How can one binder satisfy greasy helical side chains, an exposed stretch of backbone and scattered charges of both signs? That is the problem this site on a GTPase, possibly a single domain of it, poses to a nanobody. Nothing was measured: every structure and every effect on binding here is a model's prediction.

Target: MSPSLSRYLKDFSAEQAPPPPVIPTISFAEEPIFADIPAEPPVDVEAERREAYAEGQEAATLELGEKHRAELEAIEATHREELEALEAKYKVEMAEQIAEKLKAIAAALGDAVSVETAKALSPIMTEELIERAVADLATLVTVAILDGEAGPITVSGPRDLFDNLSEHLGEHAELLRHVEAEDVDLTVTIGESVLVTRMSAWADSLRKVLE

Starting nanobody: QVQLVESGGGLVQAGDSLRLSCAASGRTLSGARLAWFRQAPGKEREFVAAIFWSDGSTYYADSVRGRFTISKDNAKNTVNLRMNSLKSEDTAIYYCAAIYLPPYLMTTDSSLYQYWGQGTQVTVSS

This is the structural model for those sequences.
């Protein structure tokens, strides 16, 4: 585009506009009826031609400028559409990738610990896991309560885990009835549904991996 | 995201056996529990059995324990429910469902399950 600066030096007058006030041929006239309010000398024909060329060149430059601006606007619109489409696609792909990785991380919670790291962290991780399991259970219990009709909720399991669960449930803890049990896990019964921790089963799975 | 497709339903007589299959696709099953639920006409949807994809451990409703066996096939990404000693009260639409939970939690609450198949009819005649 730029390199072919145009261009353009043509005879503009496809249509010779009415010649300057053609009042008529003027040869006698080199002094025409000079009734004559102050007559100027004959117009300098070369100067008028230079002005006409300059005007034609200016008009052509303006027309090309408008055309270039329109083309740039069209290109910008196309680019904007393409960028929006790419952005939408990228957002979807990123969201899917993030969701997949987050679920892989959650699924690998028991597997997130390498054999050597798990051995070093086992005492701390066991306590942390119990706290995490009770907190996550409380979240599920809260969702179940809010989704269904409130009814008696029976929590079977060790007293200390029940107390921990009650702390996490806050006001909902008034719905709970504790039943002490020999199990190391909590079992929450809401109507026909059951929500349980599986700490013992998961610890056994971890122990097998570490051995 | 996860698509579940059940197959294997049909009409059988009491005492017969039947095997349902659930094909899972769309994303990794790592961390998933796949479960069977059933709904008899006019009744609420009921938990039947679940399997933890990662370690293969299982959980059964009392009404089917000892008669039904849930299993998985890692190569085919399928979960199977083998139903033995079928009774007329086992007549229902059987649904495959999936939930992603931390390994230390499990639930039989159908309202918490995230992904569902369309169901396959099992009819047990006397």
């Amino acid at each position: 585009m730029s390199p072919s600066l145009s261009r353009y030096l043509k005879d503009f007058s496809a249509e010779q506009a009415p010649p300057p006030p053609v009042i008529p041929t003027i040869s006698f006239a080199e002094e025409p009826i000079f009734a004559d309010i102050p007559a100027e000398p004959p117009v300098d024909v070369e100067a008028e031609r230079r002005e006409a060329y300059a005007e034609g060149q200016e008009a052509a430059t303006l027309e090309l400028g408008e055309k270039h601006r329109a083309e740039l606007e069209a290109i910008e619109a196309t680019h904007r559409e393409e960028l929006e489409a790419l952005e939408a696609k990228y957002k979807v792909e990123m969201a899917e990738q993030i969701a997949e990785k987050l679920k892989a991380i959650a699924a690998a919670l028991g597997d997130a610990v390498s054999v050597e790291t798990a051995k070093a962290l086992s005492p701390i991780m066991t306590e942390e896991l119990i706290e995490r399991a009770v907190a996550d259970l409380a979240t599920l219990v809260t969702v179940a309560i809010l989704d269904g009709e409130a009814g008696p909720i029976t929590v079977s399991g060790p007293r200390d885990l029940f107390d921990n669960l009650s702390e996490h449930l806050g006001e909902h803890a008034e719905l709970l009835r504790h039943v002490e049990a020999e199990d190391v896990d909590l079992t929450v019964t809401i109507g026909e549904s059951v929500l349980v921790t599986r700490m013992s089963a998961w610890a056994d799975s971890l122990r097998k991996v570490l051995e | 995201q996860v698509q579940l497709v059940e197959s294997g339903g049909g009409l059988v007589q009491a005492g017969d056996s039947l095997r349902l299959s659930c094909a899972a696709s769309g994303r990794t099953l790592s961390g998933a529990r796949l479960a069977w639920f059933r709904q008899a006409p006019g009744k609420e949807r009921e938990f039947v059995a679940a399997i933890f994809w990662s370690d293969g451990s299982t959980y059964y409703a009392d009404s089917v324990r000892g008669r039904f066996t849930i299993s998985k096939d890692n190569a085919k990404n399928t979960v199977n429910l083998r139903m033995n000693s079928l009774k007329s009260e086992d007549t229902a639409i059987y649904y495959c469902a999936a939930i992603y939970l931390p390994p230390y939690l499990m639930t039989t609450d159908s309202s918490l399950y995230q992904y569902w198949g369309q169901g396959t009819q099992v009819t047990v005649s006397s």

Numbering runs sequentially along each chain, not by an antibody scheme. The binder's CDR3 loop pairs the backbones of Tyr104, Met106 and Thr108 with target Arg198, Val196 and Val194, while CDR2 also meets Arg198. Each step mutates the incumbent, the best design so far, and only improvements are carried forward.

What does M106R do in the middle of CDR3?

Prediction: It binds worse. Methionine lies against target Val196 and Arg198. Arginine keeps the backbone hydrogen bond but loses the packing on Val196 and brings positive charge near Arg198, probably causing repulsion.

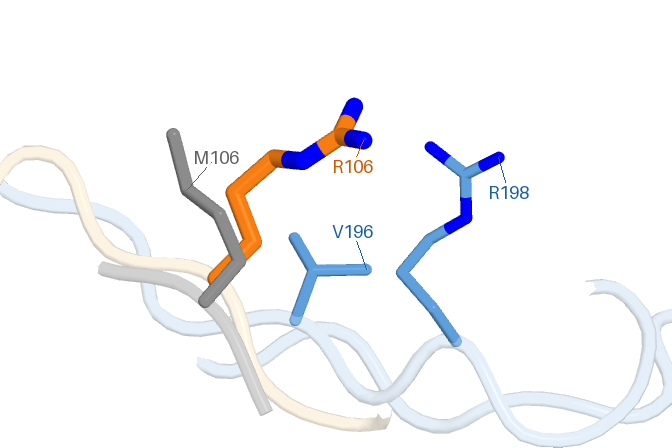
M106R beside target Val196 and Arg198, with the old side chain gray, the new one orange and target residues blue. Dashes in these pictures mark polar contacts in a single prediction; the text counts only contacts that most of the models share.

What if D109G removes a CDR3 side chain?

Prediction: The mutation is harmless, but the incumbent stays. Aspartate rests on target Ser193, whereas glycine only grazes Ser193 and Val194, so aspartate seems to offer little net benefit.

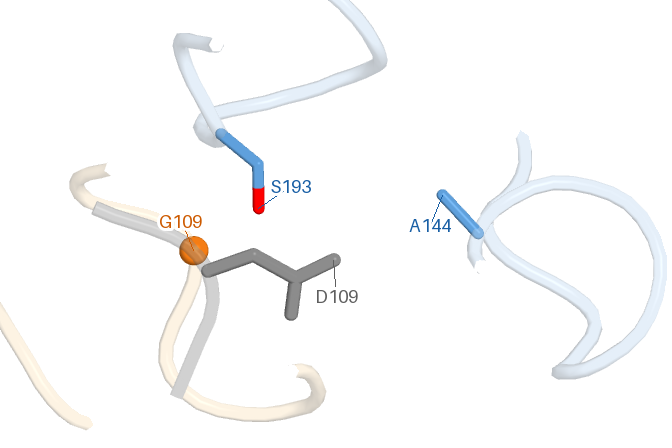
D109G near target Ala144 and Ser193.

How do L112V and Y115T fare together in CDR3?

Prediction: The effect is negative. Valine, like leucine, touches target Val143, and binder position 115 has no lasting target contact either way. Shorter reach or altered loop support could be responsible, but neither mutation is isolated.

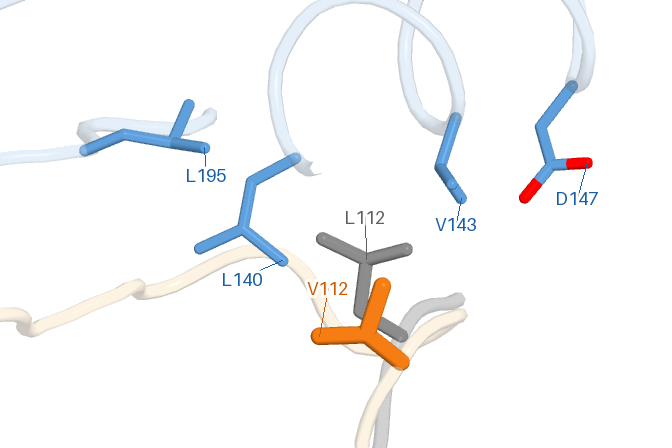
L112V among target Leu140, Val143, Asp147 and Leu195.

What follows when F52W enlarges a CDR2 ring?

Prediction: The mutation is harmful. Both rings meet target Arg198, but binder Met106 now loses its packing there, and binder Leu101 leaves target Leu140. The added bulk may unsettle CDR3.

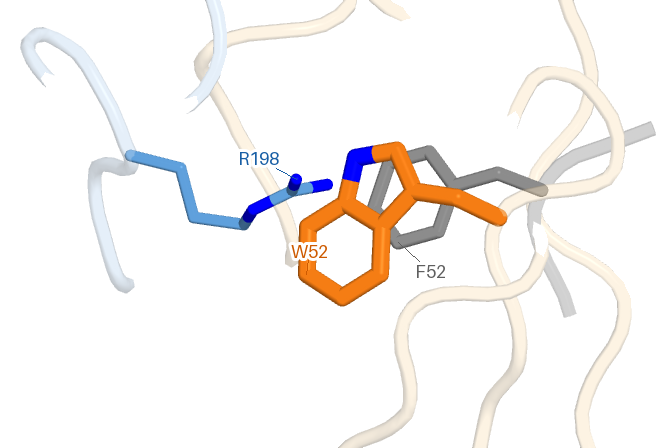
F52W beside target Arg198.

And lysine in CDR3, with M106K?

Prediction: It binds far worse. No reliable pose emerges to compare with methionine's contacts on target Val196 and Arg198. As with arginine, positive charge beside Arg198 is a plausible cause.

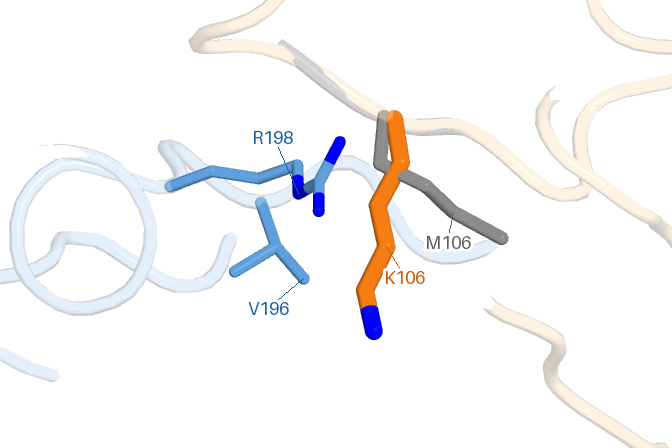
M106K near target Val196 and Arg198.

Suppose T108F puts a ring on the paired stretch of CDR3?

Prediction: The design is inferior by the score. Backbone pairing with target Val194 survives, but threonine's additional hydrogen bond to that backbone gives way to packing. That trade seems costly, even though binder Tyr59 and Asp109 gain hydrogen bonds.

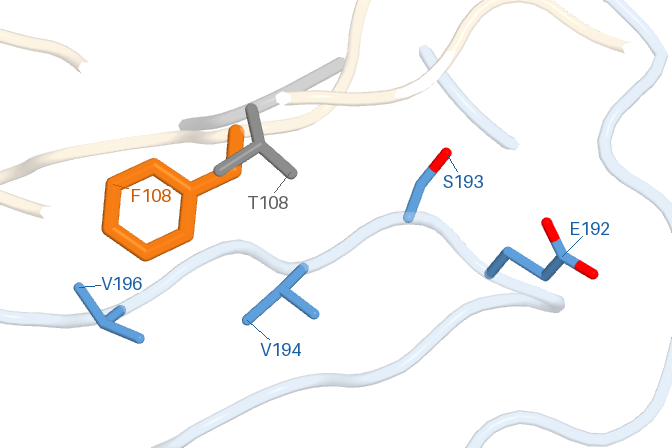
T108F near target Glu192, Ser193, Val194 and Val196.

What about R27E in CDR1 with L112W in CDR3?

Prediction: The pair is harmful. Binder position 27 has no steady contact before or after. Tryptophan reaches target Leu140 as well as Val143, but the nanobody shifts, and its Tyr104 and Met106 lose packing on target Arg132 and Arg198, respectively. Bulk may drive the movement, though the two mutations cannot be separated.

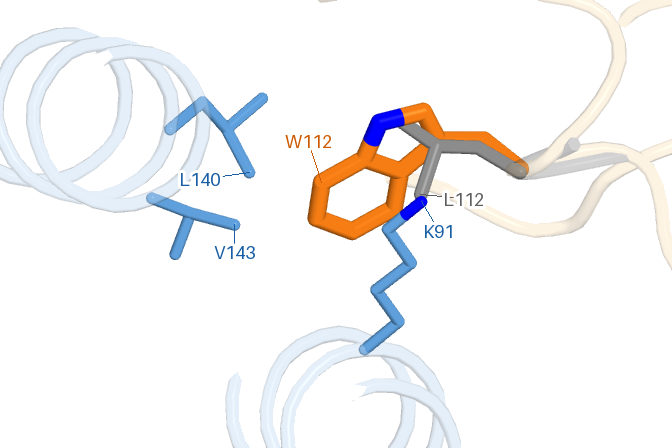
L112W near target Lys91, Leu140 and Val143, with the old binder laid onto the new pose.

How does a positive charge from S111K affect CDR3?

Prediction: The effect is neutral, and the incumbent stays. Lysine, like serine, merely brushes target Asp147, forming no salt bridge. Binder Asp55 gains contact with target Ser205 without evident benefit.

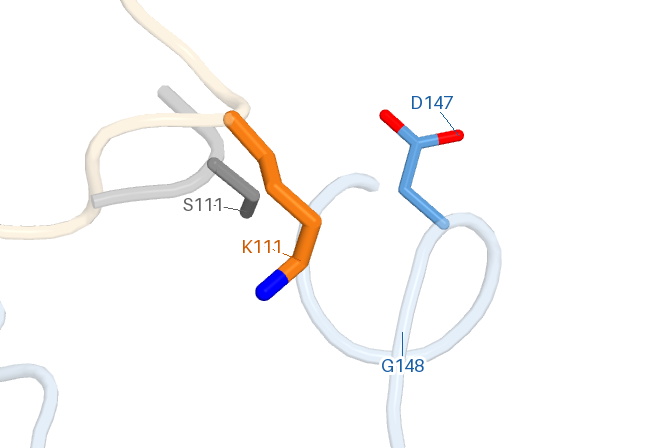
S111K near target Asp147 and Gly148.

What happens when D109S swaps an acid for a hydroxyl?

Prediction: It binds better and becomes the incumbent. Packing on target Ser193 gives way to a hydrogen bond with target Glu149, which binder Ser111 now also bonds. Glycine removed the same charge without benefit, so the new bonds are the likelier explanation.

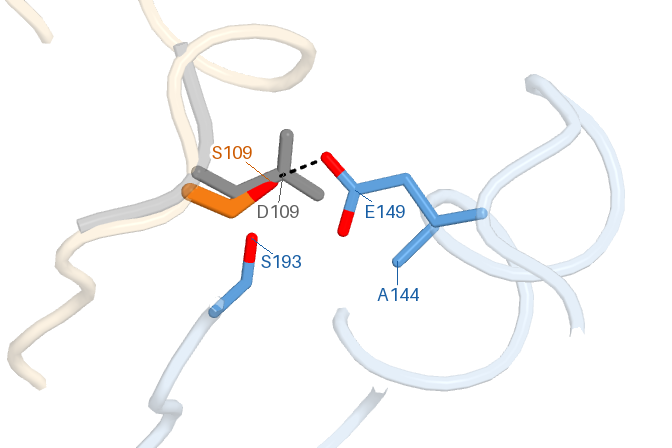
D109S near target Ala144, Glu149 and Ser193.

What if T107V and S109G remove two CDR3 hydroxyls?

Prediction: The effect is negative. Valine still touches target Leu195 but cannot make threonine's hydrogen bond to the Val194 backbone, and glycine loses target Glu149. Binder Phe52, Ser57 and Pro103 also lose contacts with target Arg198. Either missing hydroxyl could matter.

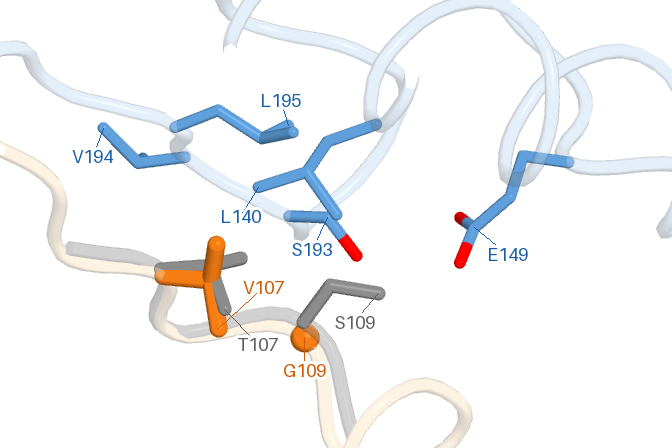
T107V and S109G near target Glu149, Ser193, Val194 and Leu195.

Where do S57E in CDR2 and S111L in CDR3 lead?

Prediction: The pair is helpful, and both join Ser109 in the incumbent. Glutamate turns a hydrogen bond with target Arg198 into a salt bridge. Leucine gives up serine's bond to target Glu149 but lies across Asp147, Gly148 and Glu149. Charge pairing, broader packing or both may account for the gain.

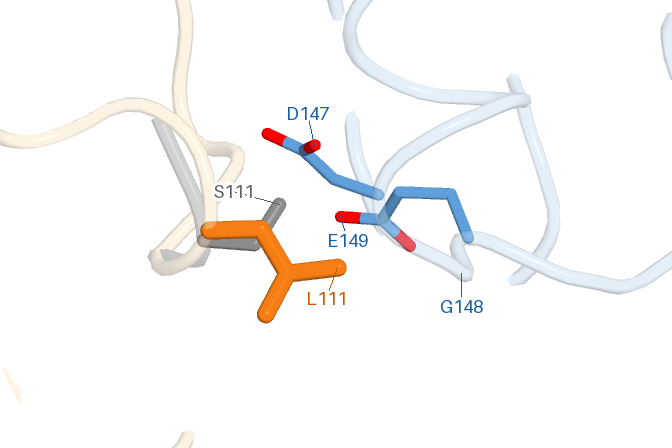
S111L beside target Asp147, Gly148 and Glu149.

How does the reversal E57S fare alongside S109N?

Prediction: The design binds worse. The salt bridge to target Arg198 reverts to a hydrogen bond, and asparagine rests on target Ser193 instead of bonding Glu149. Binder Tyr59 and Leu111 lose contacts too, so both mutations may contribute.

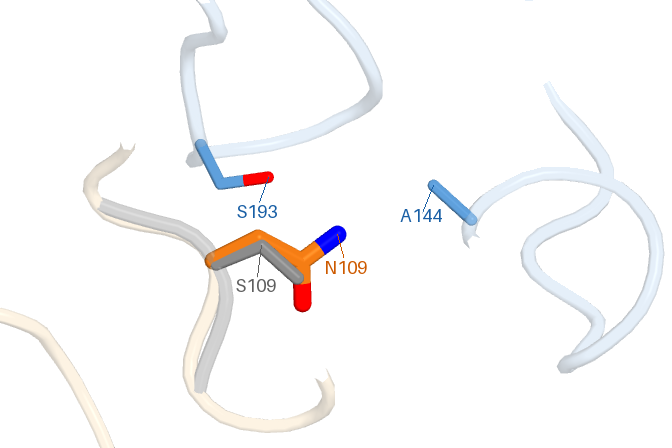
S109N near target Ala144 and Ser193, with the old binder laid onto the new pose.

What does proline do there, in S109P?

Prediction: It is harmful. Proline lies against target Ser193 and Leu195 but has no donor for Glu149. Binder Thr107 also loses its bond to target Val194, suggesting that the rigid ring disturbs the loop.

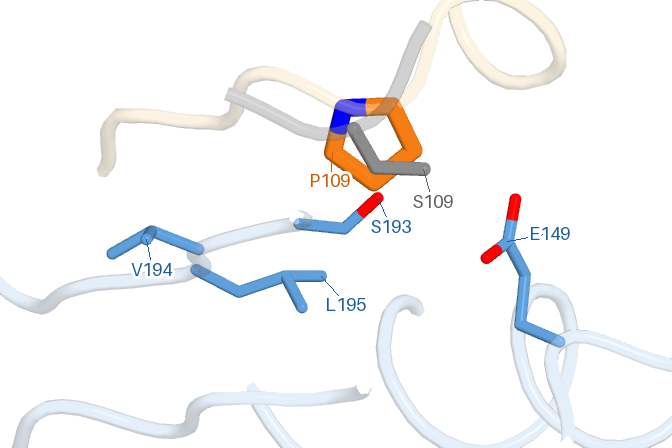
S109P near target Glu149, Ser193, Val194 and Leu195.

And larger side chains, with S109R and L111Y?

Prediction: The result is inferior by the score. Arginine replaces serine's hydrogen bond with a salt bridge to target Glu149 and also bonds Ser193. However, tyrosine only skims target Asp147, the pose moves, and binder Leu112 leaves target Ala144. Lost packing may outweigh the charge pairing.

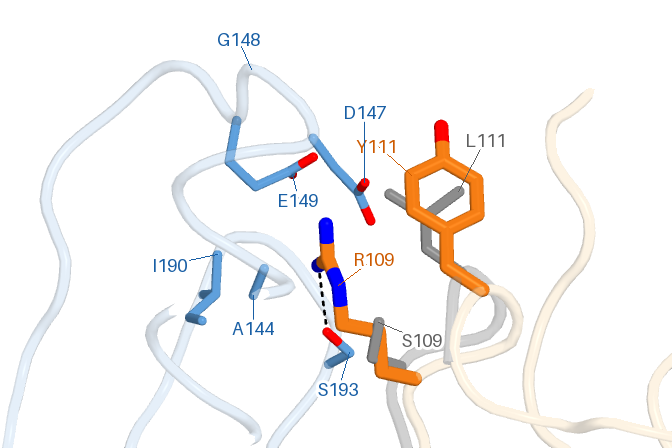
S109R and L111Y near target Ala144, Asp147, Glu149 and Ser193.

What comes of P102H with T108W, both in CDR3?

Prediction: The effect is strongly negative. Previously, proline grazed target Asp136 and threonine hydrogen-bonded to target Val194. The variant cannot be placed reliably, so contacts offer no explanation. A ring at 108 was unfavorable before, but losing proline may also alter the loop.

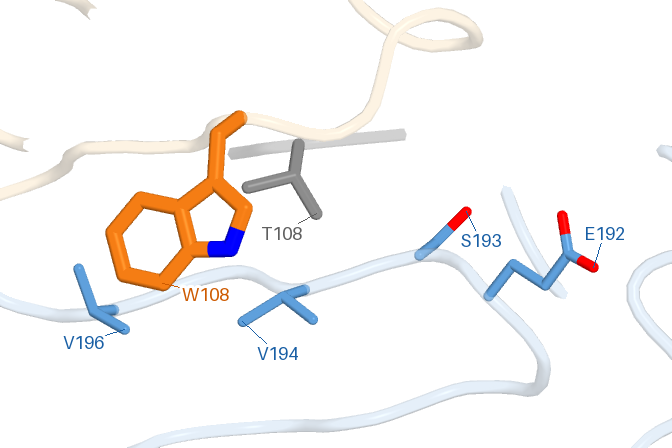
T108W near target Glu192, Ser193, Val194 and Val196.

How does CDR3 respond to L105F and T107R?

Prediction: The design binds far worse, and its pose is uncertain. Leucine had nestled against target Asp136, Leu137 and Thr197, while threonine met target Val194 and Leu195. Crowding by either larger residue is possible, but conjectural.

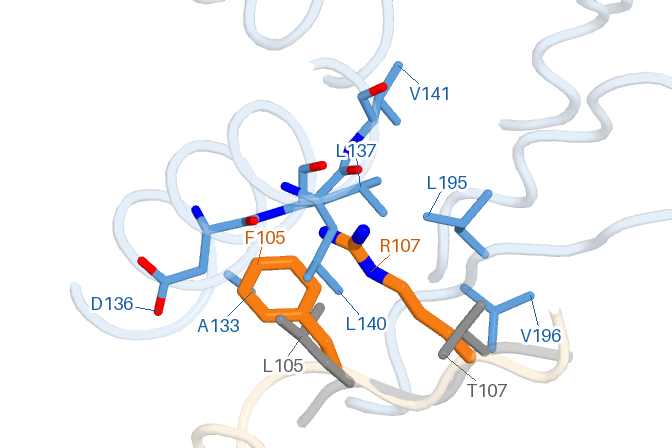
L105F and T107R near target Asp136, Leu137, Leu140 and Leu195, with the variant laid onto the earlier pose.

What follows when F52V shrinks that CDR2 side chain?

Prediction: It binds better and is kept. Valine, like phenylalanine, touches target Arg198, and the pose shifts. This contact alone does not explain the gain, though the tryptophan result also suggests that less bulk suits this position.

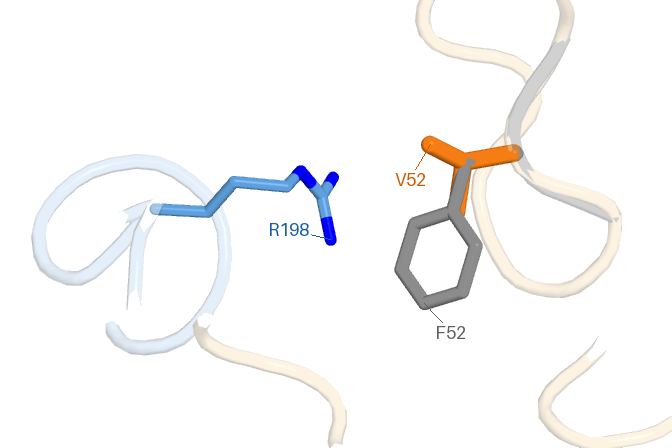
F52V beside target Arg198, with the old binder laid onto the new pose.

The best design carries F52V, S57E, D109S and S111L. It is predicted to bind far better than the start, with a confidently modelled interface.

Final nanobody: QVQLVESGGGLVQAGDSLRLSCAASGRTLSGARLAWFRQAPGKEREFVAAIVWSDGETYYADSVRGRFTISKDNAKNTVNLRMNSLKSEDTAIYYCAAIYLPPYLMTTSSLLYQYWGQGTQVTVSS

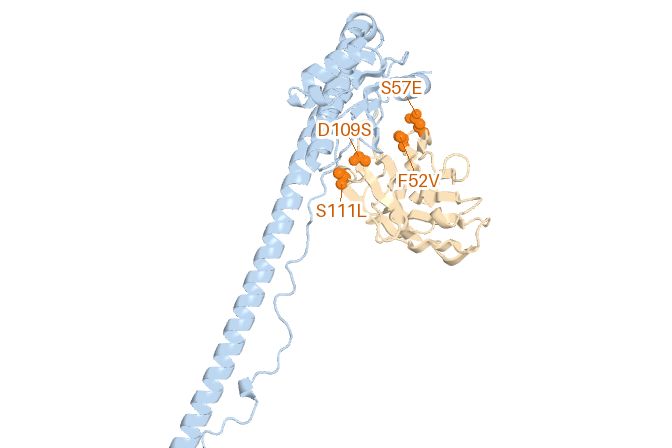
The final complex, with the target pale blue, the binder pale orange and side chains that differ from the start as orange spheres.

So what does this target want? The predictions favor a CDR3 whose backbone pairs with target Val194, Val196 and Arg198. Along it, they favor hydrophobic Leu105 and Met106, and small hydroxyl-bearing residues at 107, 108 and 109 to bond the target's Val194 backbone and Glu149. Binder Pro103 and Tyr104, never varied, cover target Trp202, while leucines at 111 and 112 cover the target's Asp147 to Glu149 stretch and the adjoining helix.

Around target Arg198, the favored arrangement is a compact valine at binder position 52, with binder Asp55 and Glu57 forming salt bridges, although Glu57 helped only in combination with Leu111. The predictions argue against positive charge at binder position 106, tryptophan at 52, aromatic rings at 108 and proline at 109. Less certainly, because those mutations came in pairs, they also disfavor bulkier replacements for Leu105, Thr107, Leu111 and Leu112.